Student: How does a minibinder grip a surface where oily and aromatic patches lie among charged side chains and exposed backbone? The target is a PRISE-like Rossmann-fold domain-containing protein from rosids.

Target: MEPQTHDNNNFVALIVGVTGLTGVSLAETLICPQCLGGPWKVYGAARRPLPPWFPPSLLHHFITLDALDNEDARAKLSPIAHEITHVFWVTFQIRDDEETNVAMNGAMLTNVLNVLRSATSARLSHVSIQTGTKHYMGPINDPVRSLQLASHDPPFHETMPRLPYPNFYYALEDLVAAYAPSLTYSVHRASIIIGASTRGTHNALLMLAAYAAICRHEGLPFRYPREQVHMGAFLRHDGRQGAGGATRVGRDDGEGQKRSV

Starting binder: QIEVDENLKRVFEVIYEVLERMEELYGEDEFDDDDVGVIKFQIGEAIFENSSDREKAVKIITQIESLKNFRELKEFVKSYV

A model of the two together, with the target as the first chain:
């Protein structure tokens, strides 16, 4: 029996948005002992209490967190901040105007990262964010302007340039990129409906978990943006003109278990 | 109402399955205006991404934006299935 393990680089995840579609599936994947990069300690956070259908065994801990409230983020996250190695950002807020979307979503992520990075002996090494295909399509939440402005055409590729319009997805990517190289990051530009039709949210999860496992296998956090292509609802991360990388996907058996009702 | 091609019709079928699953998991009364706003946004992304006719996509998204709640949204999507 060891009093402590010398190879205790166990990853500790904070899933922000854990009760959303991607969050539930990510928790199912990370809690599984076979998960790439595992065993993980899994913290889940959401704005509201866990709903009755959420299996509590998918998380080691749950935190009710209002990420927009800086004082709530400090109060709720400071006690665990020293443990967290990975943030999985799978939440966002939507309002009628994009400037508000940029401000709100940027503040939410900033509040959480500030607390985690301020911890004595902080362990945060990686931030994964989920965005979406609006990255390539422009102001779809302004239908009139969508007809007037160009968008990219599917199939989307990470090398496509950003569109010259405000987009909170761009703001989130820029925010996490600004922490490089001290933090590595990944961006998953998900098409959530396609993911649901081909393998559901499992494809997005496999990409995130496989990326985390590759970082562990290589013995270093990624310090540069990487690209991912190979999942059913695939998306290249980070969208920068950086070099791409491949993530190996572990066994995919639907992440083991169905959710209970 | 607005005619859609086979590809977009399949997208509506998937959306409907997702909405039915969400209702089963959460109960329809658990979706506040912020939740519905996020759901509408994600549906709009899917429609715009999978449409060969941008003008039709924008019209459908505009109709979706006018819906008041989860029930109306689910019924609207069902009409395309």
């Amino acid at each position: 029996m060891e009093p402590q393990t010398h190879d205790n680089n166990n990853f500790v995840a904070l899933i922000v948005g854990v009760t959303g579609l991607t969050g539930v599936s990510l928790a199912e994947t990370l809690i599984c002992p076979q998960c790439l990069g595992g065993p993980w300690k899994v913290y889940g956070a959401a704005r509201r209490p866990l709903p009755p259908w959420f299996p509590p065994s998918l998380l080691h801990h749950f935190i009710t967190l209002d990420a927009l409230d800086n004082e709530d983020a400090r109060a709720k996250l400071s006690p665990i901040a020293h443990e967290i190695t990975h943030v999985f950002w799978v939440t966002f807020q939507i309002r009628d105007d994009e400037e508000t979307n940029v401000a709100m979503n940027g503040a939410m992520l900033t509040n959480v990262l500030n607390v985690l990075r301020s911890a004595t002996s902080a362990r945060l090494s990686h931030v994964s964010i989920q965005t979406g295909t609006k990255h390539y399509m422009g102001p779809i939440n302004d239908p009139v302007r969508s007809l007037q402005l160009a968008s990219h055409d599917p199939p989307f590729h990470e090398t496509m340039p950003r569109l010259p319009y405000p987009n909170f997805y761009y703001a989130l990517e820029d925010l996490v990129a600004a922490y490089a190289p001290s933090l590595t990051y990944s961006v998953h530009r998900a098409s959530i409906i396609i993911g649901a039709s081909t393998r559901g949210t499992h494809n997005a999860l496999l990409m995130l978990a496989a990326y985390a496992a590759i970082c562990r296998h290589e013995g270093l956090p990624f310090r540069y943006p990487r690209e991912q292509v190979h999942m059913g609802a695939f998306l290249r991360h980070d969208g920068r003109q950086g070099a791409g990388g491949a993530t190996r996907v572990g066994r995919d058996d639907g992440e083991g278990q169905k959710r209970s009702v | 109402q607005i005619e859609v091609d086979e590809n977009l019709k399949r997208v509506f079928e998937v959306i409907y399955e997702v909405l039915e699953r969400m209702e089963e998991l959460y109960g329809e009364d658990e979706f506040d205006d912020d939740d519905v706003g996020v759901i509408k946004f994600q549906i709009g992304e899917a429609i715009f991404e999978n449409s060969s006719d941008r003008e039709k996509a924008v019209k459908i998204i505009t109709q979706i934006e006018s819906l008041k709640n989860f029930r109306e949204l689910k019924e609207f999507v069902k009409s395309y299935v």

Tutor: It must cover nonpolar surface while finding partners for the polar groups it buries. All structures and binding effects here are computed rather than measured, so they may be mistaken.

Student: What does p.Phe48Trp + p.Glu49Trp + p.Arg54Val do to the binder?

Tutor: Phe48 touches target Met137 and Ile140, Glu49 hydrogen-bonds to Thr133 and Ser191, and Arg54 engages Ser151 and Asp153. Predicted affinity decreases sharply. No reliable pose emerges, so blaming added bulk or lost polar bonds is guesswork.

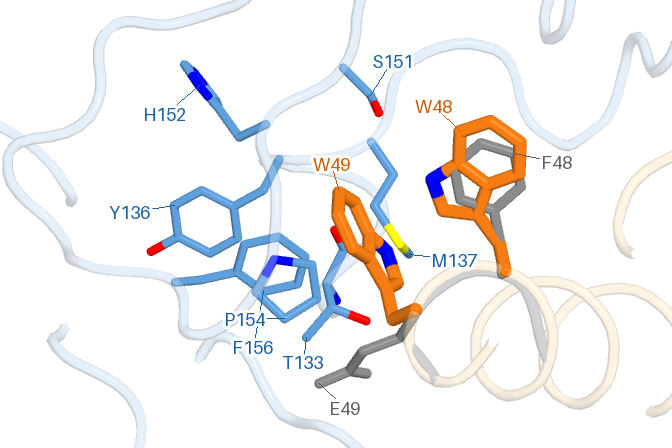
Binder p.Phe48Trp + p.Glu49Trp near target Met137 and Phe156, with old side chains gray, new ones orange and target residues blue. Throughout, dashed lines are the polar contacts of just the one model drawn; the text counts only contacts that most of the models share.

Student: And p.Val38Leu + p.Glu49Trp?

Tutor: Val38 meets target Phe92, while Glu49 lies against Thr133, Met137 and Phe156. The pair is predicted to be neutral and is not kept. Leu38 only grazes target Ile94, but Trp49 retains the Thr133 bond and adds Pro154, perhaps compensating.

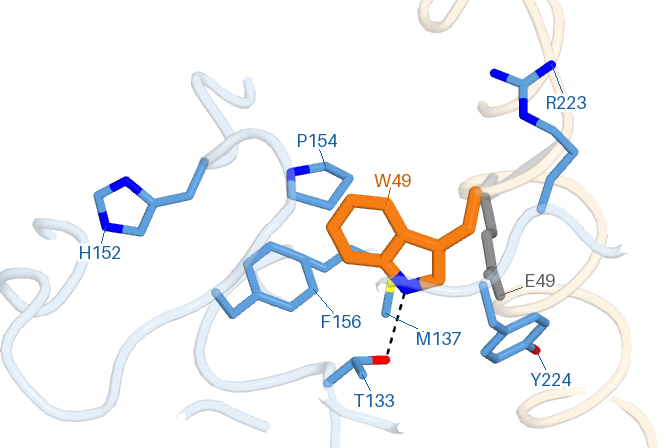
Binder p.Glu49Trp beside target Thr133, Pro154 and Phe156.

Student: What about p.Gln42Glu + p.Glu49Lys?

Tutor: Gln42 contacts target Phe92 and Ile192, and Glu49 bonds to Thr133 and Ser191. The modelled interaction gets weaker. Both replacements hardly reach the target, suggesting their charges suit this partly nonpolar surface poorly.

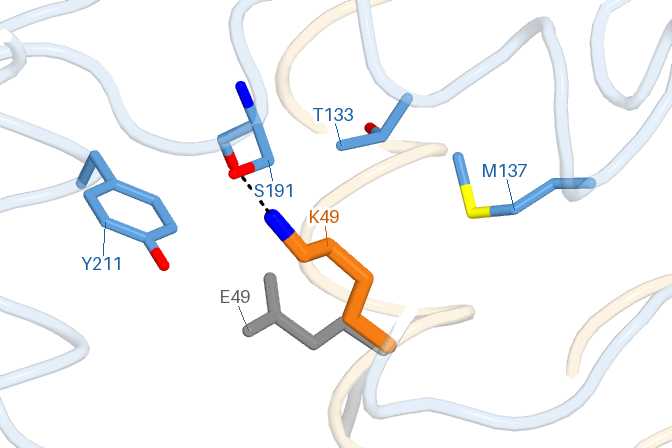
Binder p.Glu49Lys near target Thr133, Met137 and Ser191.

Student: How does p.Leu25Ala + p.Tyr26Phe + p.Glu45Ser fare?

Tutor: Leu25 and Tyr26 cover target Trp53, with Tyr26 also bonding to Thr19. Glu45 hydrogen-bonds to target Tyr169 and the backbone of Thr133 and Lys134. Predicted affinity decreases. Ala25 and Phe26 leave Trp53, and Ser45 seems too short for glutamate's network.

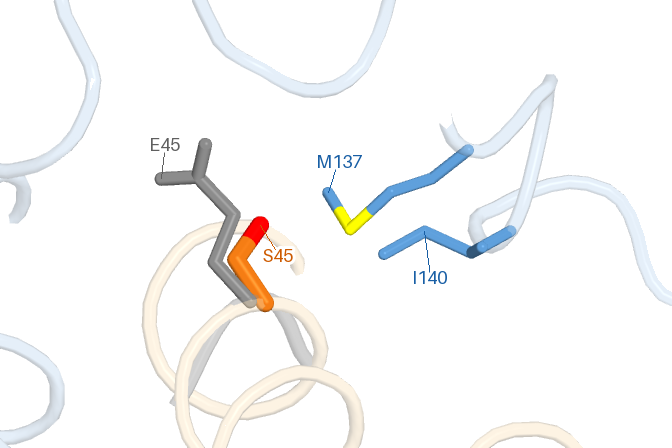
Binder p.Glu45Ser near target Met137 and Ile140.

Student: And p.Glu45Ile + p.Asn50Val?

Tutor: Glu45 holds that network, while Asn50 brushes target Ile194. This is predicted to be deleterious. Val50 has no steady partner, and Ile45 meets target Met137, Ile140 and Ile192, packing that probably cannot replace the hydrogen bonds.

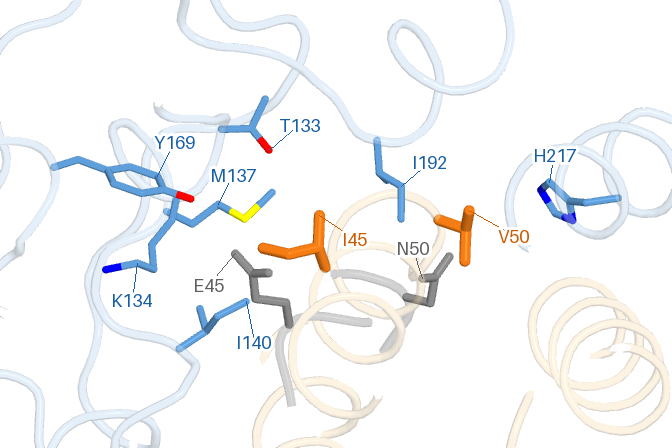
Binder p.Glu45Ile + p.Asn50Val with target Met137, Ile140 and Tyr169.

Student: What happens with p.Tyr26Phe + p.Glu49Lys + p.Arg54Leu?

Tutor: The originals hydrogen-bond to target Thr19, Thr133 and Ser151, respectively. The modelled interaction gets much weaker. Without a dependable pose, losing those bonds is only a plausible explanation.

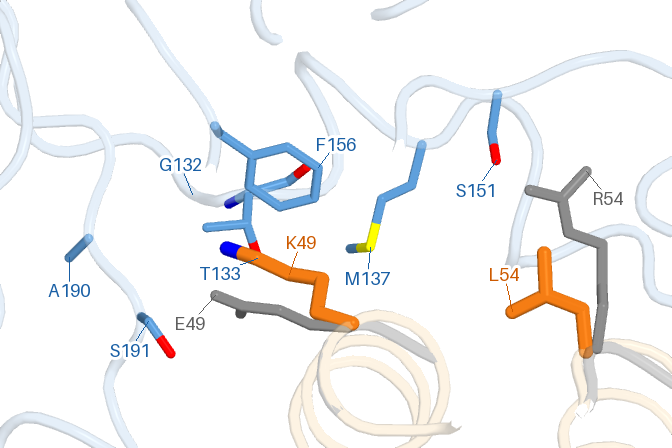
Binder p.Glu49Lys + p.Arg54Leu near target Thr133 and Ser151.

Student: And p.Val38Asn + p.Phe41Trp + p.Phe48Met?

Tutor: Along helix 2, Val38 touches target Phe92, Phe41 sits among Phe92, Ile94, Lys134, Phe168 and Tyr169, and Phe48 covers Met137 and Ile140. Predicted affinity increases, making this the current lead. Asn38 hydrogen-bonds to target Phe92's backbone and Trp41 to Tyr169, while Met48 keeps the same partners. Adding bonds while preserving packing may explain the gain.

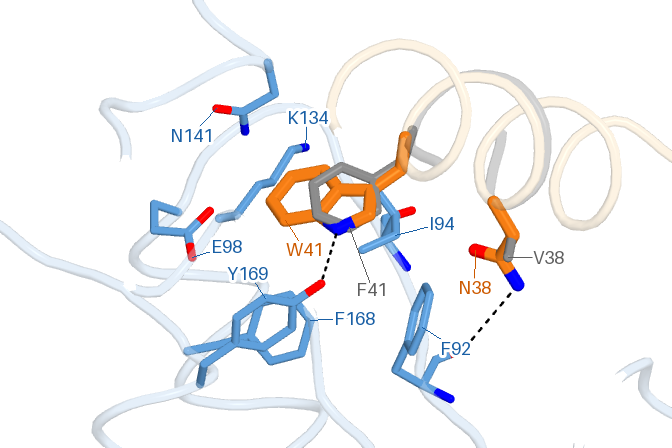
Binder p.Val38Asn + p.Phe41Trp with target Phe92 and Tyr169.

Student: What about p.Trp41Met + p.Glu49Gln + p.Val58Met?

Tutor: Trp41 fills that aromatic pocket, Glu49 bonds to target Thr133, and Val58 touches Pro143 and Leu147. The combination is predicted to be strongly deleterious. Met41 stays in the pocket, Gln49 makes only glancing contacts, and Met58 moves to target Ile140 and Ser146. The lost Tyr169 and Thr133 bonds may contribute.

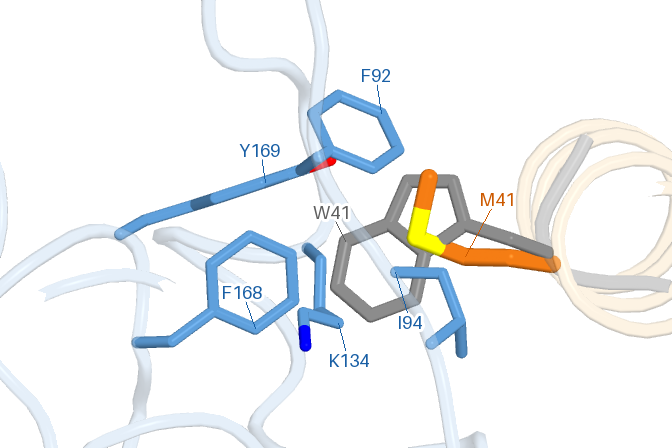
Binder p.Trp41Met among target Phe92, Phe168 and Tyr169.

Student: And p.Leu25Ile + p.Asp34Ser + p.Glu49Met?

Tutor: Leu25 contacts target Trp53, Asp34 pairs with Arg95, and Glu49 bonds to Thr133. Predicted affinity decreases greatly. No trustworthy pose shows why, though removing two interacting carboxylates could be costly.

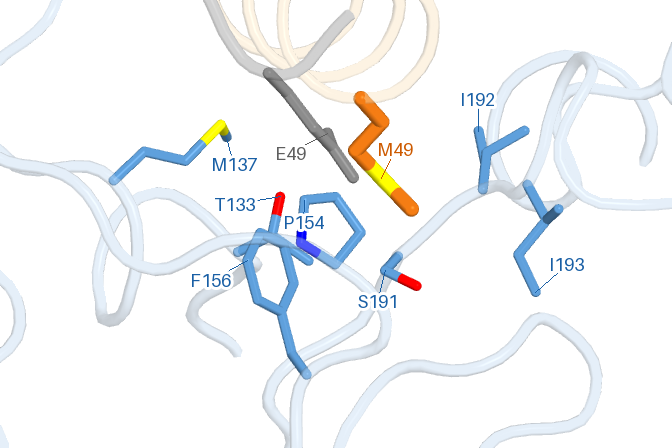
Binder p.Glu49Met near target Thr133, Met137 and Phe156.

Student: How does p.Trp41Gln + p.Asn50Tyr do?

Tutor: Trp41 occupies the pocket, while Asn50 lacks a steady partner. The modelled interaction gets weaker. Tyr50 reaches target Ile193 and Gln41 still bonds to Tyr169, but most pocket packing disappears, suggesting that bond alone is insufficient.

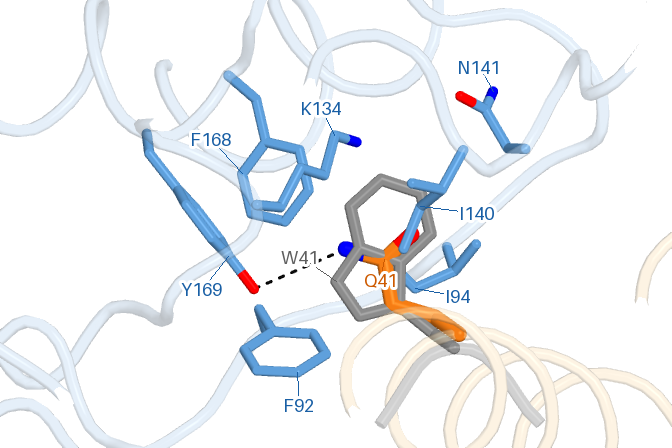
Binder p.Trp41Gln with target Phe92, Ile94 and Tyr169.

Student: And p.Leu25Lys + p.Asp33Pro + p.Trp41Phe?

Tutor: Leu25 rests on target Trp53, Asp33 has no stable contact, and Trp41 bonds to Tyr169 in the pocket. This trial is predicted to be beneficial and becomes the current lead. Lys25 forms a salt bridge with target Glu28, Pro33 skims Arg48, and Phe41 retains aromatic packing. The charge pair may help, as might proline at helix 2's start.

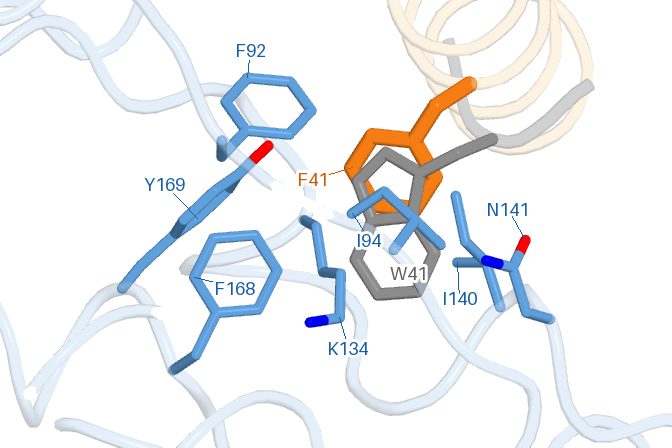
Binder p.Trp41Phe among target Phe92, Ile94 and Tyr169.

Student: What follows from p.Lys25Arg + p.Phe41Tyr + p.Gln42Met?

Tutor: Lys25 pairs with target Glu28, Phe41 fills the pocket, and Gln42 touches Ile192. Predicted affinity decreases steeply. Arg25 switches to target Trp53, Tyr41 adds a Lys134 bond, and Met42 keeps Ile192. Losing the salt bridge, along with binder Asp35's hold on target Thr19 and Gly20, may outweigh the gains.

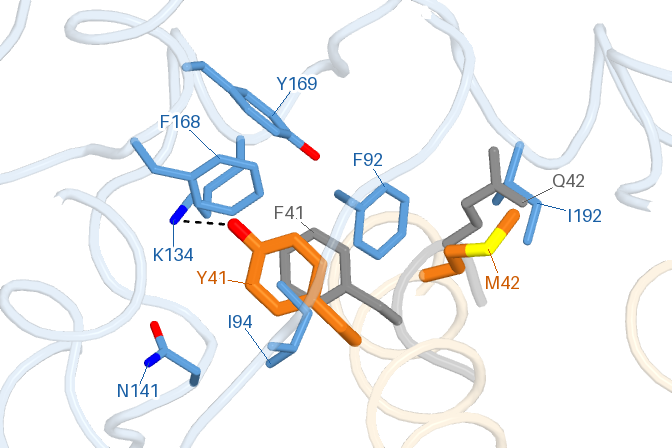
Binder p.Phe41Tyr + p.Gln42Met with target Lys134 and Ile192.

Student: And p.Val14Arg + p.Glu65Lys?

Tutor: Val14, on helix 1, touches target Ile193, while Glu65, on helix 3, has no lasting partner. The modelled interaction gets stronger, so both substitutions enter the current lead. Arg14 merely brushes target Ser197, whereas Lys65 pairs with Asp96 and bonds to Asn141's backbone. Charge complementarity is a plausible reason, although neither substitution is tested alone.

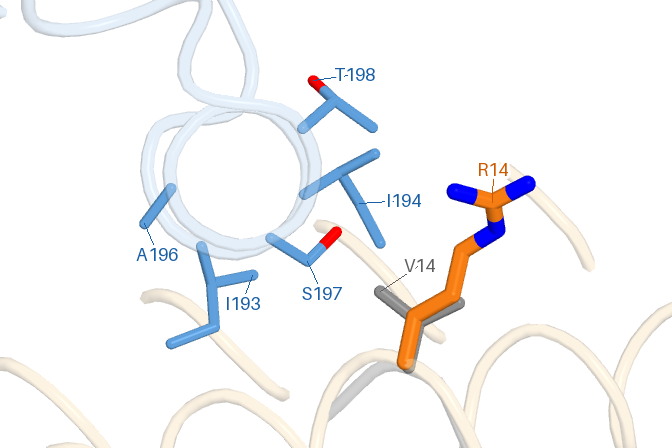
Binder p.Val14Arg near target Ile193 and Ser197.

Student: What about p.Glu30Asn + p.Gly44Ser?

Tutor: Loop residue Glu30 lies against target Pro52 and Trp53, bonding to the latter through its backbone, and Gly44 grazes Ile140. Predicted affinity decreases. Ser44's contact hardly changes, but Asn30 lets go and binder Asp35 loses target Thr19, suggesting a loosened loop region.

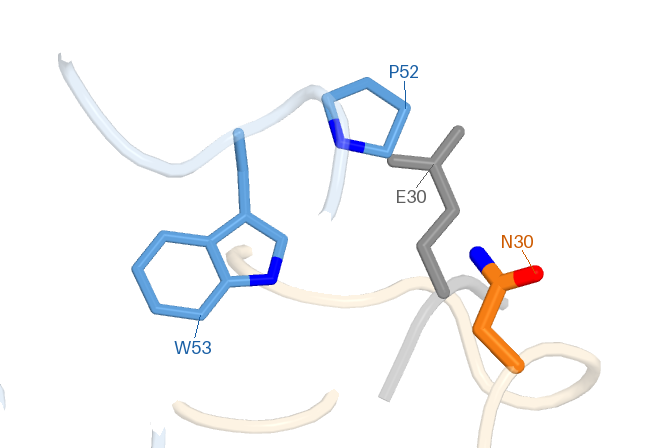
Binder p.Glu30Asn beside target Pro52 and Trp53.

Student: And p.Asn7His + p.Tyr26Trp + p.Ile43Val?

Tutor: Only Tyr26 has steady contacts, with target Val24 and Trp53. The set is predicted to be deleterious. His7 stays unengaged, Val43 reaches target Ile193, and Trp26 keeps only Trp53. The larger ring may disturb binder Glu30 and Asp35, which both lose hydrogen bonds.

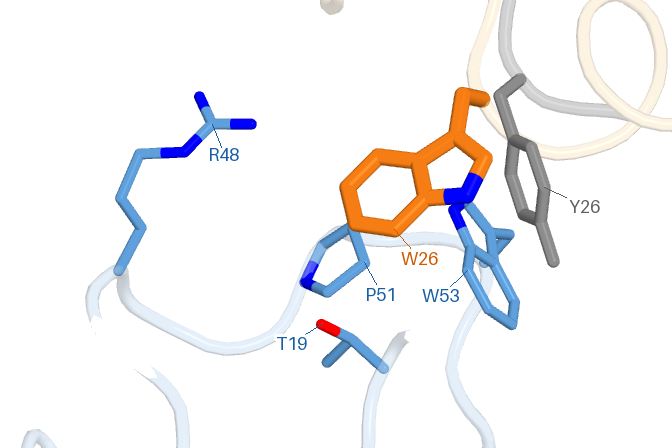
Binder p.Tyr26Trp near target Thr19 and Trp53.

Student: How about p.Tyr26Trp + p.Asn50Phe?

Tutor: Tyr26 again starts against target Val24 and Trp53, with Asn50 unengaged. The modelled interaction gets weaker. Phe50 finds no partner, and Trp26 touches target Thr19, Pro51 and Trp53. Binder Glu30 again loses its backbone bond, consistent with crowding.

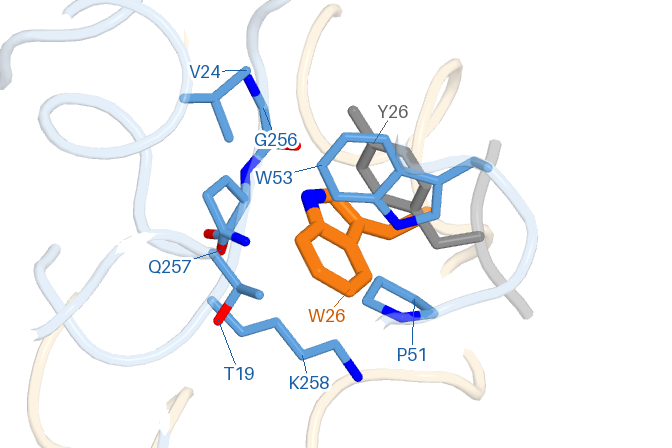
Binder p.Tyr26Trp with target Val24, Pro51 and Trp53.

Student: Which design comes out best overall?

Tutor: The one carrying p.Val14Arg + p.Leu25Lys + p.Asp33Pro + p.Val38Asn + p.Phe48Met + p.Glu65Lys, with position 41 back to phenylalanine. Its predicted affinity is far above the start's, and its interface is confidently modelled.

Final binder: QIEVDENLKRVFERIYEVLERMEEKYGEDEFDPDDVGNIKFQIGEAIMENSSDREKAVKIITQIKSLKNFRELKEFVKSYV

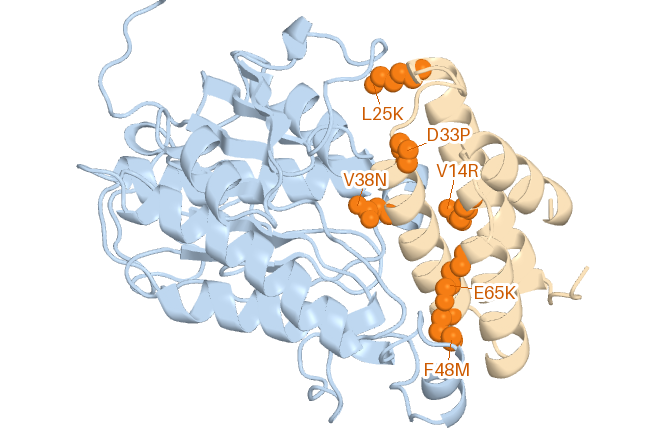
The final complex, with the target pale blue, the binder pale orange and side chains differing from the start as orange spheres.

Student: So what does this target want?

Tutor: The predictions favor a binder whose helix 2 combines packing with hydrogen bonds: phenylalanine or tryptophan at 41, Glu45 reaching target backbone and Tyr169, a nonpolar residue at 48, and a side chain at 49 that bonds to Thr133, as glutamate does and tryptophan can. Around that core, they favor Lys25 and Lys65 facing target Glu28 and Asp96, Asp32 and Asp34 facing target arginines, Asp35 on Thr19, and Tyr26 and Glu30 against Trp53.

They disfavor designs with serine or isoleucine at 45, lysine, glutamine or methionine at 49, methionine, glutamine or tyrosine at 41, tryptophan at 26, or a nonpolar replacement for Arg54. Every trial combines substitutions, so each preference remains an inference.